# Nanobody substitutions against a HicB family antitoxin

The target is a type II toxin-antitoxin system HicB family antitoxin from Anaerolineae.

Target sequence: MAQVLELVVEIEPLAEGGYLALCPDIPGCHAEGKTVGEALDHLRDVVQVIYELCQKQGLVFVPAHPEATLNDIVWKVNIPLIARDIGITVQELLEK

Starting nanobody, numbered sequentially: QVQLVETGGGLVQAGGSLRLSCAASGRISRLALMAWFRQAPGTEREFVALIFDKGYPLYADSVKGRFVISRDNDKNMAYLQMNSLKSEDTAIYYCGALGSYGPDSDDRGPGKMYWGQGTQVTVSS

Predicted complex (target, then binder):
Amino acid sequence: MAQVLELVVEIEPLAEGGYLALCPDIPGCHAEGKTVGEALDHLRDVVQVIYELCQKQGLVFVPAHPEATLNDIVWKVNIPLIARDIGITVQELLEK
Amino acid sequence: QVQLVETGGGLVQAGGSLRLSCAASGRISRLALMAWFRQAPGTEREFVALIFDKGYPLYADSVKGRFVISRDNDKNMAYLQMNSLKSEDTAIYYCGALGSYGPDSDDRGPGKMYWGQGTQVTVSS
Repeated sequence: MAQVLELVVEIEPLAEGGYLALCPDIPGCHAEGKTVGEALDHLRDVVQVIYELCQKQGLVFVPAHPEATLNDIVWKVNIPLIARDIGITVQELLEK
Repeated sequence: QVQLVETGGGLVQAGGSLRLSCAASGRISRLALMAWFRQAPGTEREFVALIFDKGYPLYADSVKGRFVISRDNDKNMAYLQMNSLKSEDTAIYYCGALGSYGPDSDDRGPGKMYWGQGTQVTVSS
């Protein structure tokens, strides 16, 4: 059963401090946090609200994959940039 | 935090038009979407339209082709142009926004929708 959809989460350091997390494949899927973990937690919250809205209203959640549900998604984080920018190992980031 | 204020409601004849405006204040550049919902007496709040921060709009089937949502990021405004109005469009229209930034927030729950106070739209036959 091929239900896995890999979507990339990008993390960008902000000039004034903190981090922006975003997923380009999902409209409106971006959030900020003081740490990478917080930015990802906020992104999960935003995605959940967008998904619930799309489900309730019969709207497409992921435009490139119209039948995708939230449970079909495996999230991929831009690991080399994040690890370098925050000073932790790739393994530590993946374990979060 | 985000505060939303709706304007532009009123009384209009069936077949007429109105344009609603929503002014957002606070951390507006970080809003994932802005939306319009409506509620008629004795009903649950109903989705009307939304627009993402990059301008991608989505509509309820009941308003497709008649309503147009738009967003002015420079002015932190969302608009709902309502054309060919019908009596069933009579409702209080609420502006909503999904906050995508909350690093200083006490909110530990899911992403937060912010709501305005609403503006009355009445369509007479």

Every effect reported here rests on a computer model's assessment of the interface, so structures and outcomes alike are predicted rather than measured.

## 1. What does histidine in place of the binder's Phe52 do?

Prediction: It is deleterious relative to the starting design, our first reference. In CDR2, Phe52 rests against the target's Pro27 and Gly28. A smaller, more polar ring may suit that loop less well, but the variant cannot be placed reliably.

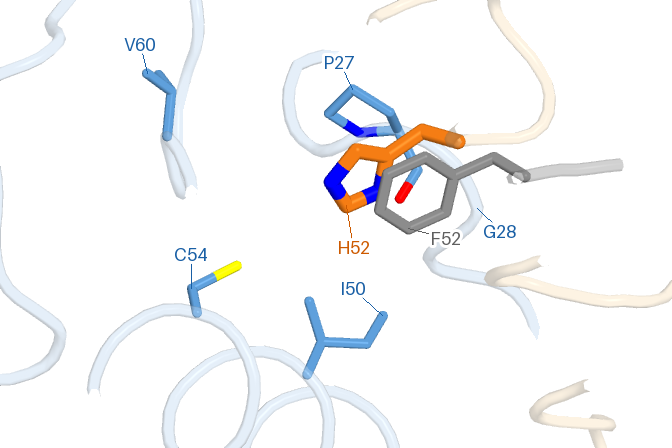
Histidine (orange) in place of Phe52 (gray), with target residues in blue, including Pro27 and Gly28. In every panel, a dashed line is a polar contact in that particular model; only those that persist from model to model count as bonds in the text.

## 2. What about leucine in place of Ser100, arginine in place of Pro110 and lysine in place of Gly111?

Prediction: Together these CDR3 substitutions are damaging. Ser100 hydrogen-bonds to the target's His30, while the other two positions skim its helix near Asp45. Leucine cannot make that bond, though an uncertain pose leaves the cause open.

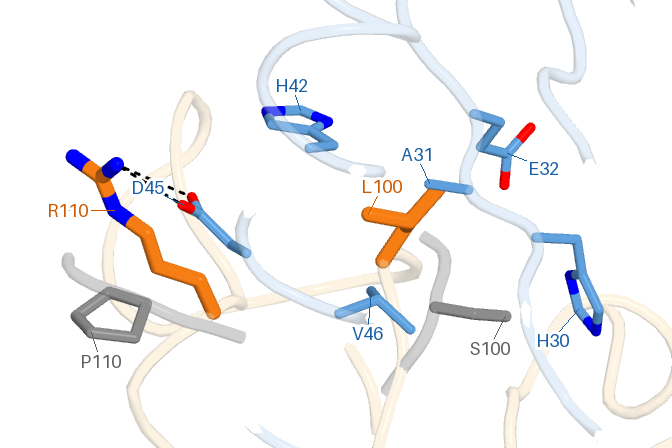
Leucine at 100 and arginine at 110, with target residues including His30 and Asp45.

## 3. How does glycine in place of Pro103 fare?

Prediction: The change is neutral, and the reference stays. This CDR3 proline only brushes the target's Glu32 and Lys34, so glycine gives up little. Meanwhile, the binder's Pro110 gains contact with the target's His42.

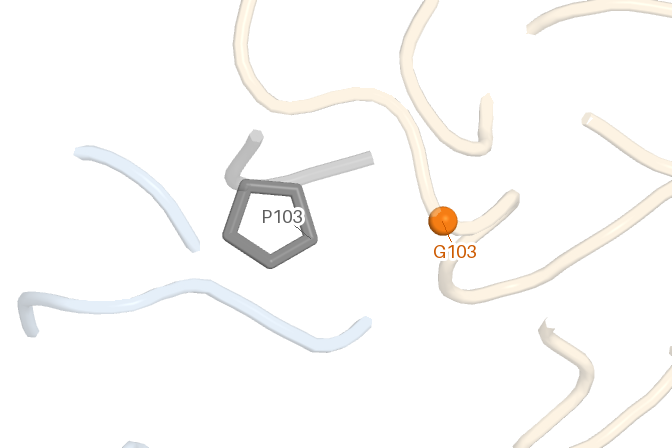
Glycine in place of Pro103, with the old binder laid onto the new pose and no target residue close enough to draw.

## 4. What follows from phenylalanine in place of Ala32, tryptophan in place of Phe52 and asparagine in place of Gly102?

Prediction: The combination is deleterious. Ala32 in CDR1 and Phe52 both touch the target's Gly28, and Gly102 in CDR3 grazes its Glu32. Two larger side chains might crowd the Gly28 loop, but no dependable pose shows this.

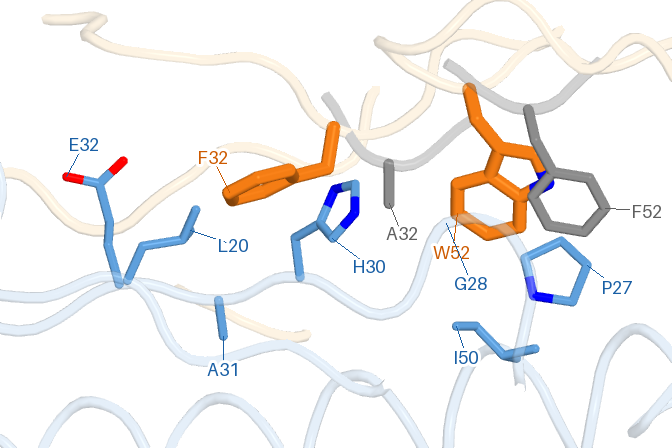
Tryptophan at 52 and phenylalanine at 32, with target residues including Pro27, Gly28 and His30.

## 5. What about isoleucine in place of Tyr59 and serine in place of Gly102?

Prediction: This pair is damaging. Tyr59 in CDR2 has no lasting contact with the target, and Gly102 has very little. The variant's placement is uncertain, and the contacts do not explain the loss.

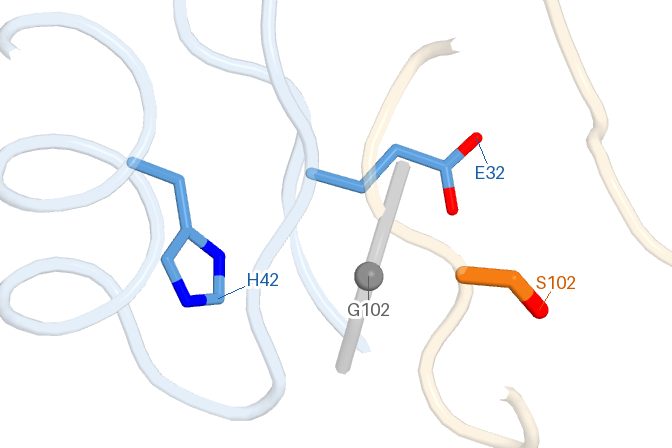
Serine in place of Gly102, with the target's Glu32 and His42.

## 6. What does asparagine in place of Ala32 do?

Prediction: It is strongly advantageous, and the variant becomes the reference. Alanine simply rests on the target's Gly28, whereas asparagine hydrogen-bonds to the backbone of Gly28 and His30. Its short amide probably satisfies exposed backbone groups where the loop meets a strand. The binder's framework Phe37 also gains contact with the target's Leu53.

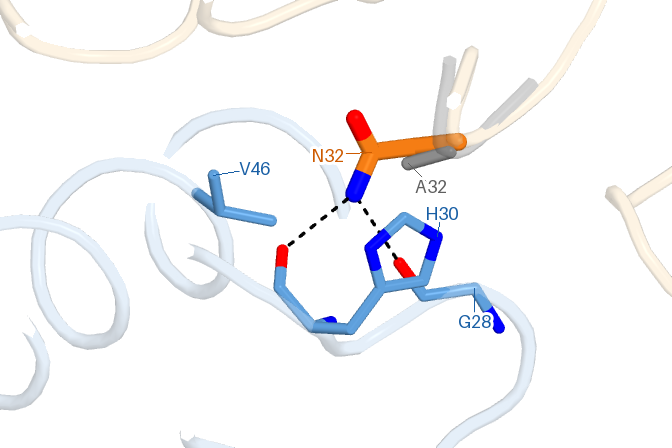
Asparagine in place of Ala32, with the target's Gly28, His30 and Val46.

## 7. How does phenylalanine in place of Asp53 fare?

Prediction: The substitution is deleterious. Asp53 in CDR2 hydrogen-bonds to the target's His30, and phenylalanine can only lean against it, which suggests that a polar partner matters here. The binder's Met113 also loses the target's Val49.

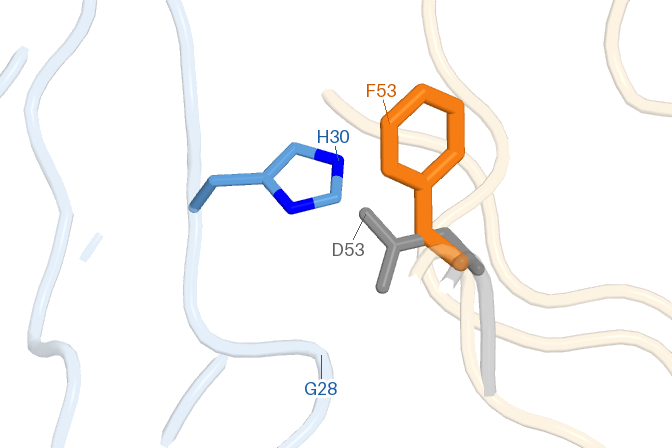
Phenylalanine in place of Asp53, with the target's Gly28 and His30.

## 8. What about glutamate in place of Tyr56 and threonine in place of Gly102?

Prediction: The pair is beneficial and is carried forward in a new reference. Tyr56 in CDR2 lies against the target's Pro27, which glutamate hardly reaches. Position 102 has no consistent contact before or after, so the contacts do not account for the gain.

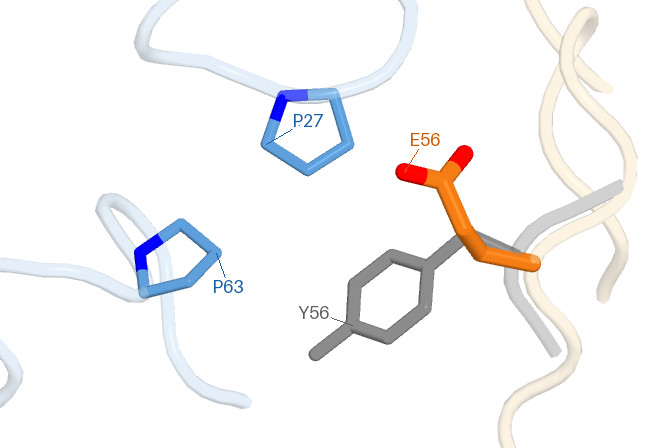
Glutamate in place of Tyr56, with the target's Pro27 and Pro63.

## 9. What follows from tryptophan in place of Arg30 and histidine in place of Gly109?

Prediction: These substitutions are damaging. Tryptophan in CDR1 meets the target's His30 more fully than arginine does, while position 109 in CDR3 loses its faint contact with His42. The neighboring binder residue Arg108 gives up a salt bridge to the target's Glu16 and a hydrogen bond to the Gly17 backbone, possibly outweighing the added packing.

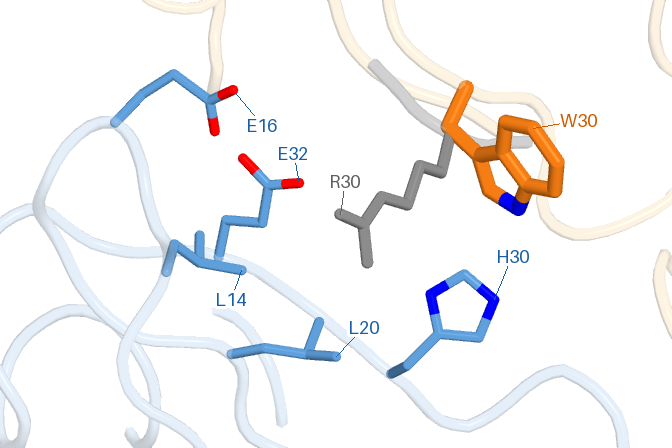
Tryptophan in place of Arg30, with target residues including Leu20, His30 and Glu32.

## 10. How do arginine in place of Asn32 and leucine in place of Gly109 fare?

Prediction: The variant is severely deleterious. Long, charged arginine may be unable to reproduce asparagine's hydrogen bonding to the target backbone. With no trustworthy pose and a second substitution present, that remains an inference.

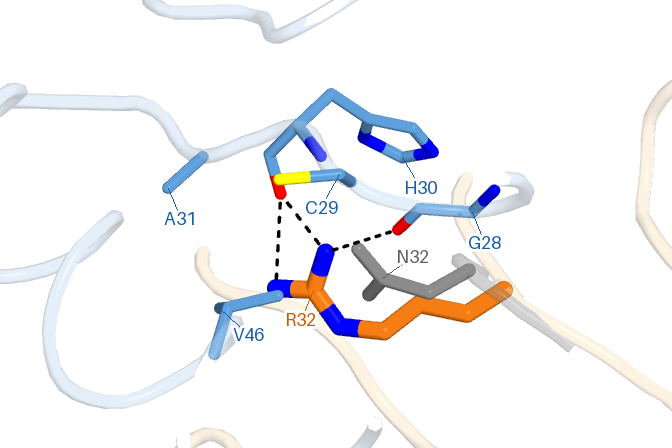
Arginine in place of Asn32, with target residues including Gly28, His30 and Val46.

## 11. What about lysine in place of Arg30, histidine in place of Leu58 and alanine in place of Gly111?

Prediction: The trio is advantageous and becomes the reference. Lys30 settles against the target's His30, and His58 in CDR2 keeps leucine's contact with the target's Leu59. Where glycine only skims the helix, the backbone of Ala111 hydrogen-bonds to the target's Asp45. Alanine may steady CDR3, but no substitution can be credited alone.

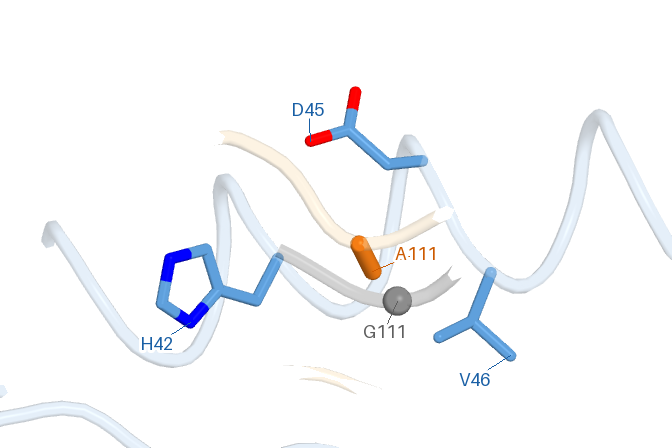
Alanine in place of Gly111, with the target's His42, Asp45 and Val46.

## 12. What do aspartate in place of Lys30 and tyrosine in place of Phe52 do?

Prediction: They are tolerated, with no clear gain, so the reference stands. Tyrosine preserves the contact with the target's Pro27. Asp30 brings a negative charge near the target's Glu32, a repulsion perhaps offset by a new salt bridge between that glutamate and the binder's Arg108.

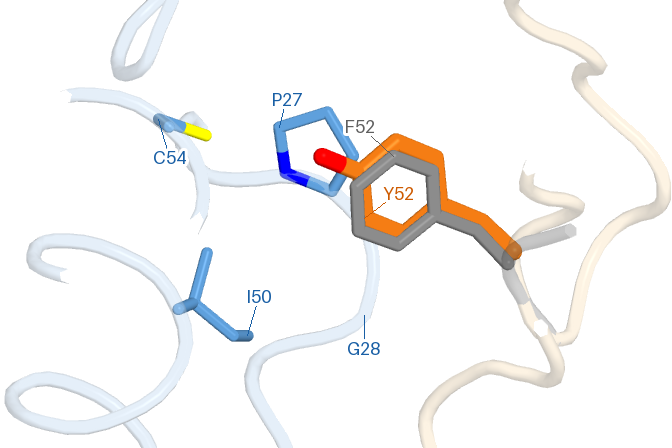
Tyrosine in place of Phe52, with target residues including Pro27 and Gly28.

## 13. How about arginine in place of Asn32 and isoleucine in place of Thr102?

Prediction: This pairing is highly damaging. Arg32 lies against the target's Gly28, His30 and Val46 and keeps the hydrogen bond to the His30 backbone, but loses the one to Gly28. Ile102 makes no lasting contact. Both Arg32 variants fare much worse, which suggests that asparagine's fit matters, although neither tests arginine alone.

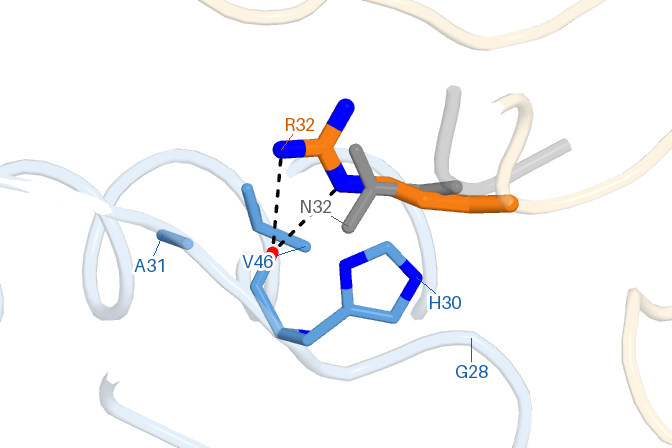
Arginine in place of Asn32, with the target's Gly28, His30, Ala31 and Val46.

## 14. What does aspartate in place of Leu50 do?

Prediction: The effect is strongly deleterious. Leu50 in CDR2 nestles against the target's Leu59, while aspartate makes only glancing contact with Leu53 and Leu59. A charge beside these leucines probably sacrifices hydrophobic packing and sheds water without finding a polar partner.

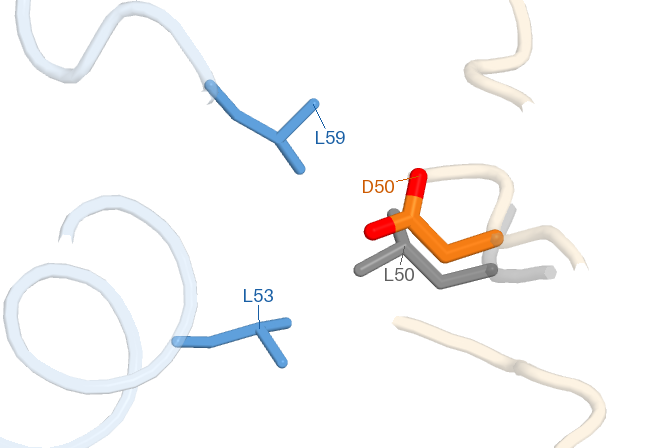
Aspartate in place of Leu50, with the target's Leu53 and Leu59.

## 15. What follows from tryptophan in place of Phe52, isoleucine in place of Leu98 and glutamate in place of Pro110?

Prediction: The set is damaging. Trp52 extends beyond the target's Pro27 to Gly28, Ile50 and Cys54. In CDR3, however, Leu98 spans the target's Val46, Val49 and Ile50, and branched isoleucine retains only Val49. Glu110 loses proline's light touch on Asp45. Poorer coverage of the helix by CDR3 may contribute.

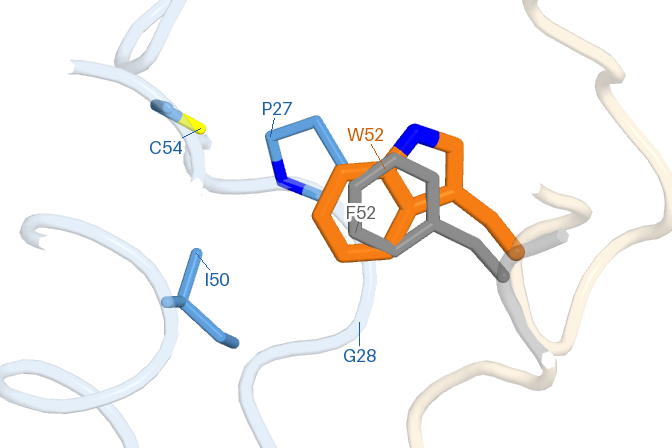
Tryptophan in place of Phe52, with the target's Pro27, Gly28, Ile50 and Cys54.

## 16. How do leucine in place of Ser29 and glutamine in place of Lys30 fare?

Prediction: These CDR1 substitutions are deleterious. Glutamine keeps the contact with the target's His30, but leucine cannot replace serine's hydrogen bond to the target's Glu32, a plausible cost. The binder's Pro103 also slips away from Glu32 and Gly33 on that strand.

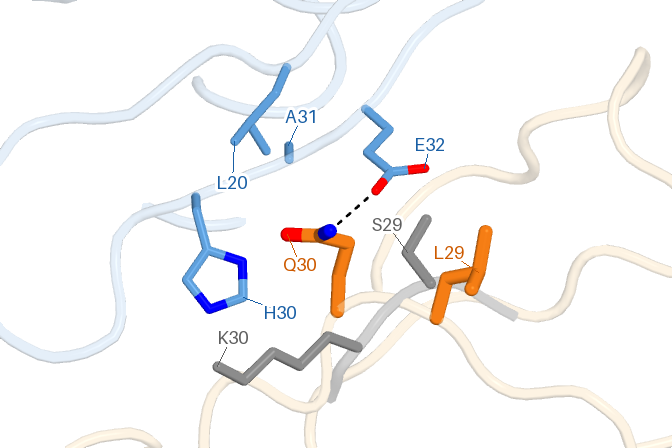
Leucine at 29 and glutamine at 30, with target residues including His30 and Glu32.

## 17. What about tyrosine in place of Asp53 and tryptophan in place of Leu98?

Prediction: Together they are severely damaging. Like phenylalanine earlier, Tyr53 touches the target's His30 without aspartate's hydrogen bond. Trp98, despite its bulk, keeps the target's Val46 and Val49 but loses Ile50. Either loss could contribute.

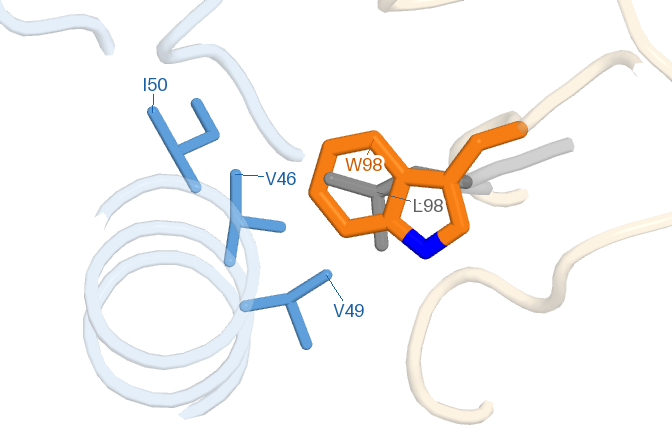
Tryptophan in place of Leu98, with the target's Val46, Val49 and Ile50.

## What does this target want from a binder?

The best design is variant 11, which carries Lys30, Asn32, Glu56, His58, Thr102 and Ala111. It is predicted to be far better than the start, with moderate confidence in its interface.

Final sequence: QVQLVETGGGLVQAGGSLRLSCAASGRISKLNLMAWFRQAPGTEREFVALIFDKGEPHYADSVKGRFVISRDNDKNMAYLQMNSLKSEDTAIYYCGALGSYTPDSDDRGPAKMYWGQGTQVTVSS

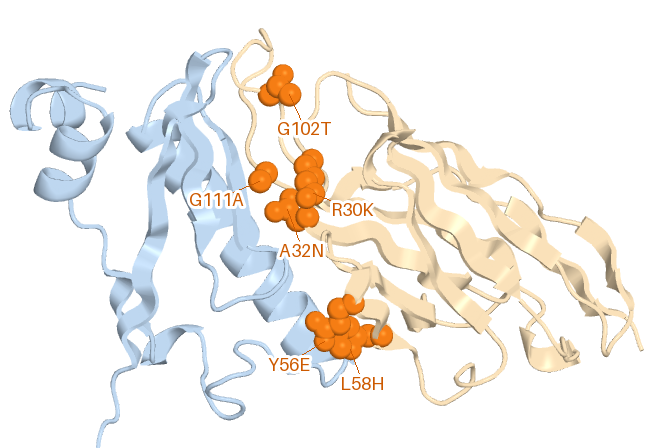
The final complex, with the target pale blue, the binder pale orange and side chains that differ from the start as orange spheres.

The predictions favor short polar side chains along the target's stretch from Gly28 to Glu32. The binder's Asn32 has the clearest support, bonding to the backbone, while Asp53 bonds to the target's His30 and Ser29 to its Glu32. Nearby, the target's Pro27 appears to suit phenylalanine or tyrosine at binder position 52.

On the helix and adjoining loop, the predictions favor hydrophobic partners: the binder's Leu98 against the target's Val46, Val49 and Ile50, Met113 against Val49, and Leu50 against Leu59. A small alanine at binder position 111 is compatible with a backbone hydrogen bond to the target's Asp45.

They argue against aspartate at binder position 50, histidine at 52 and aromatic rings at 53. Bulky residues at 32 and replacements for Leu98 also look unfavorable, though these appear only alongside other substitutions.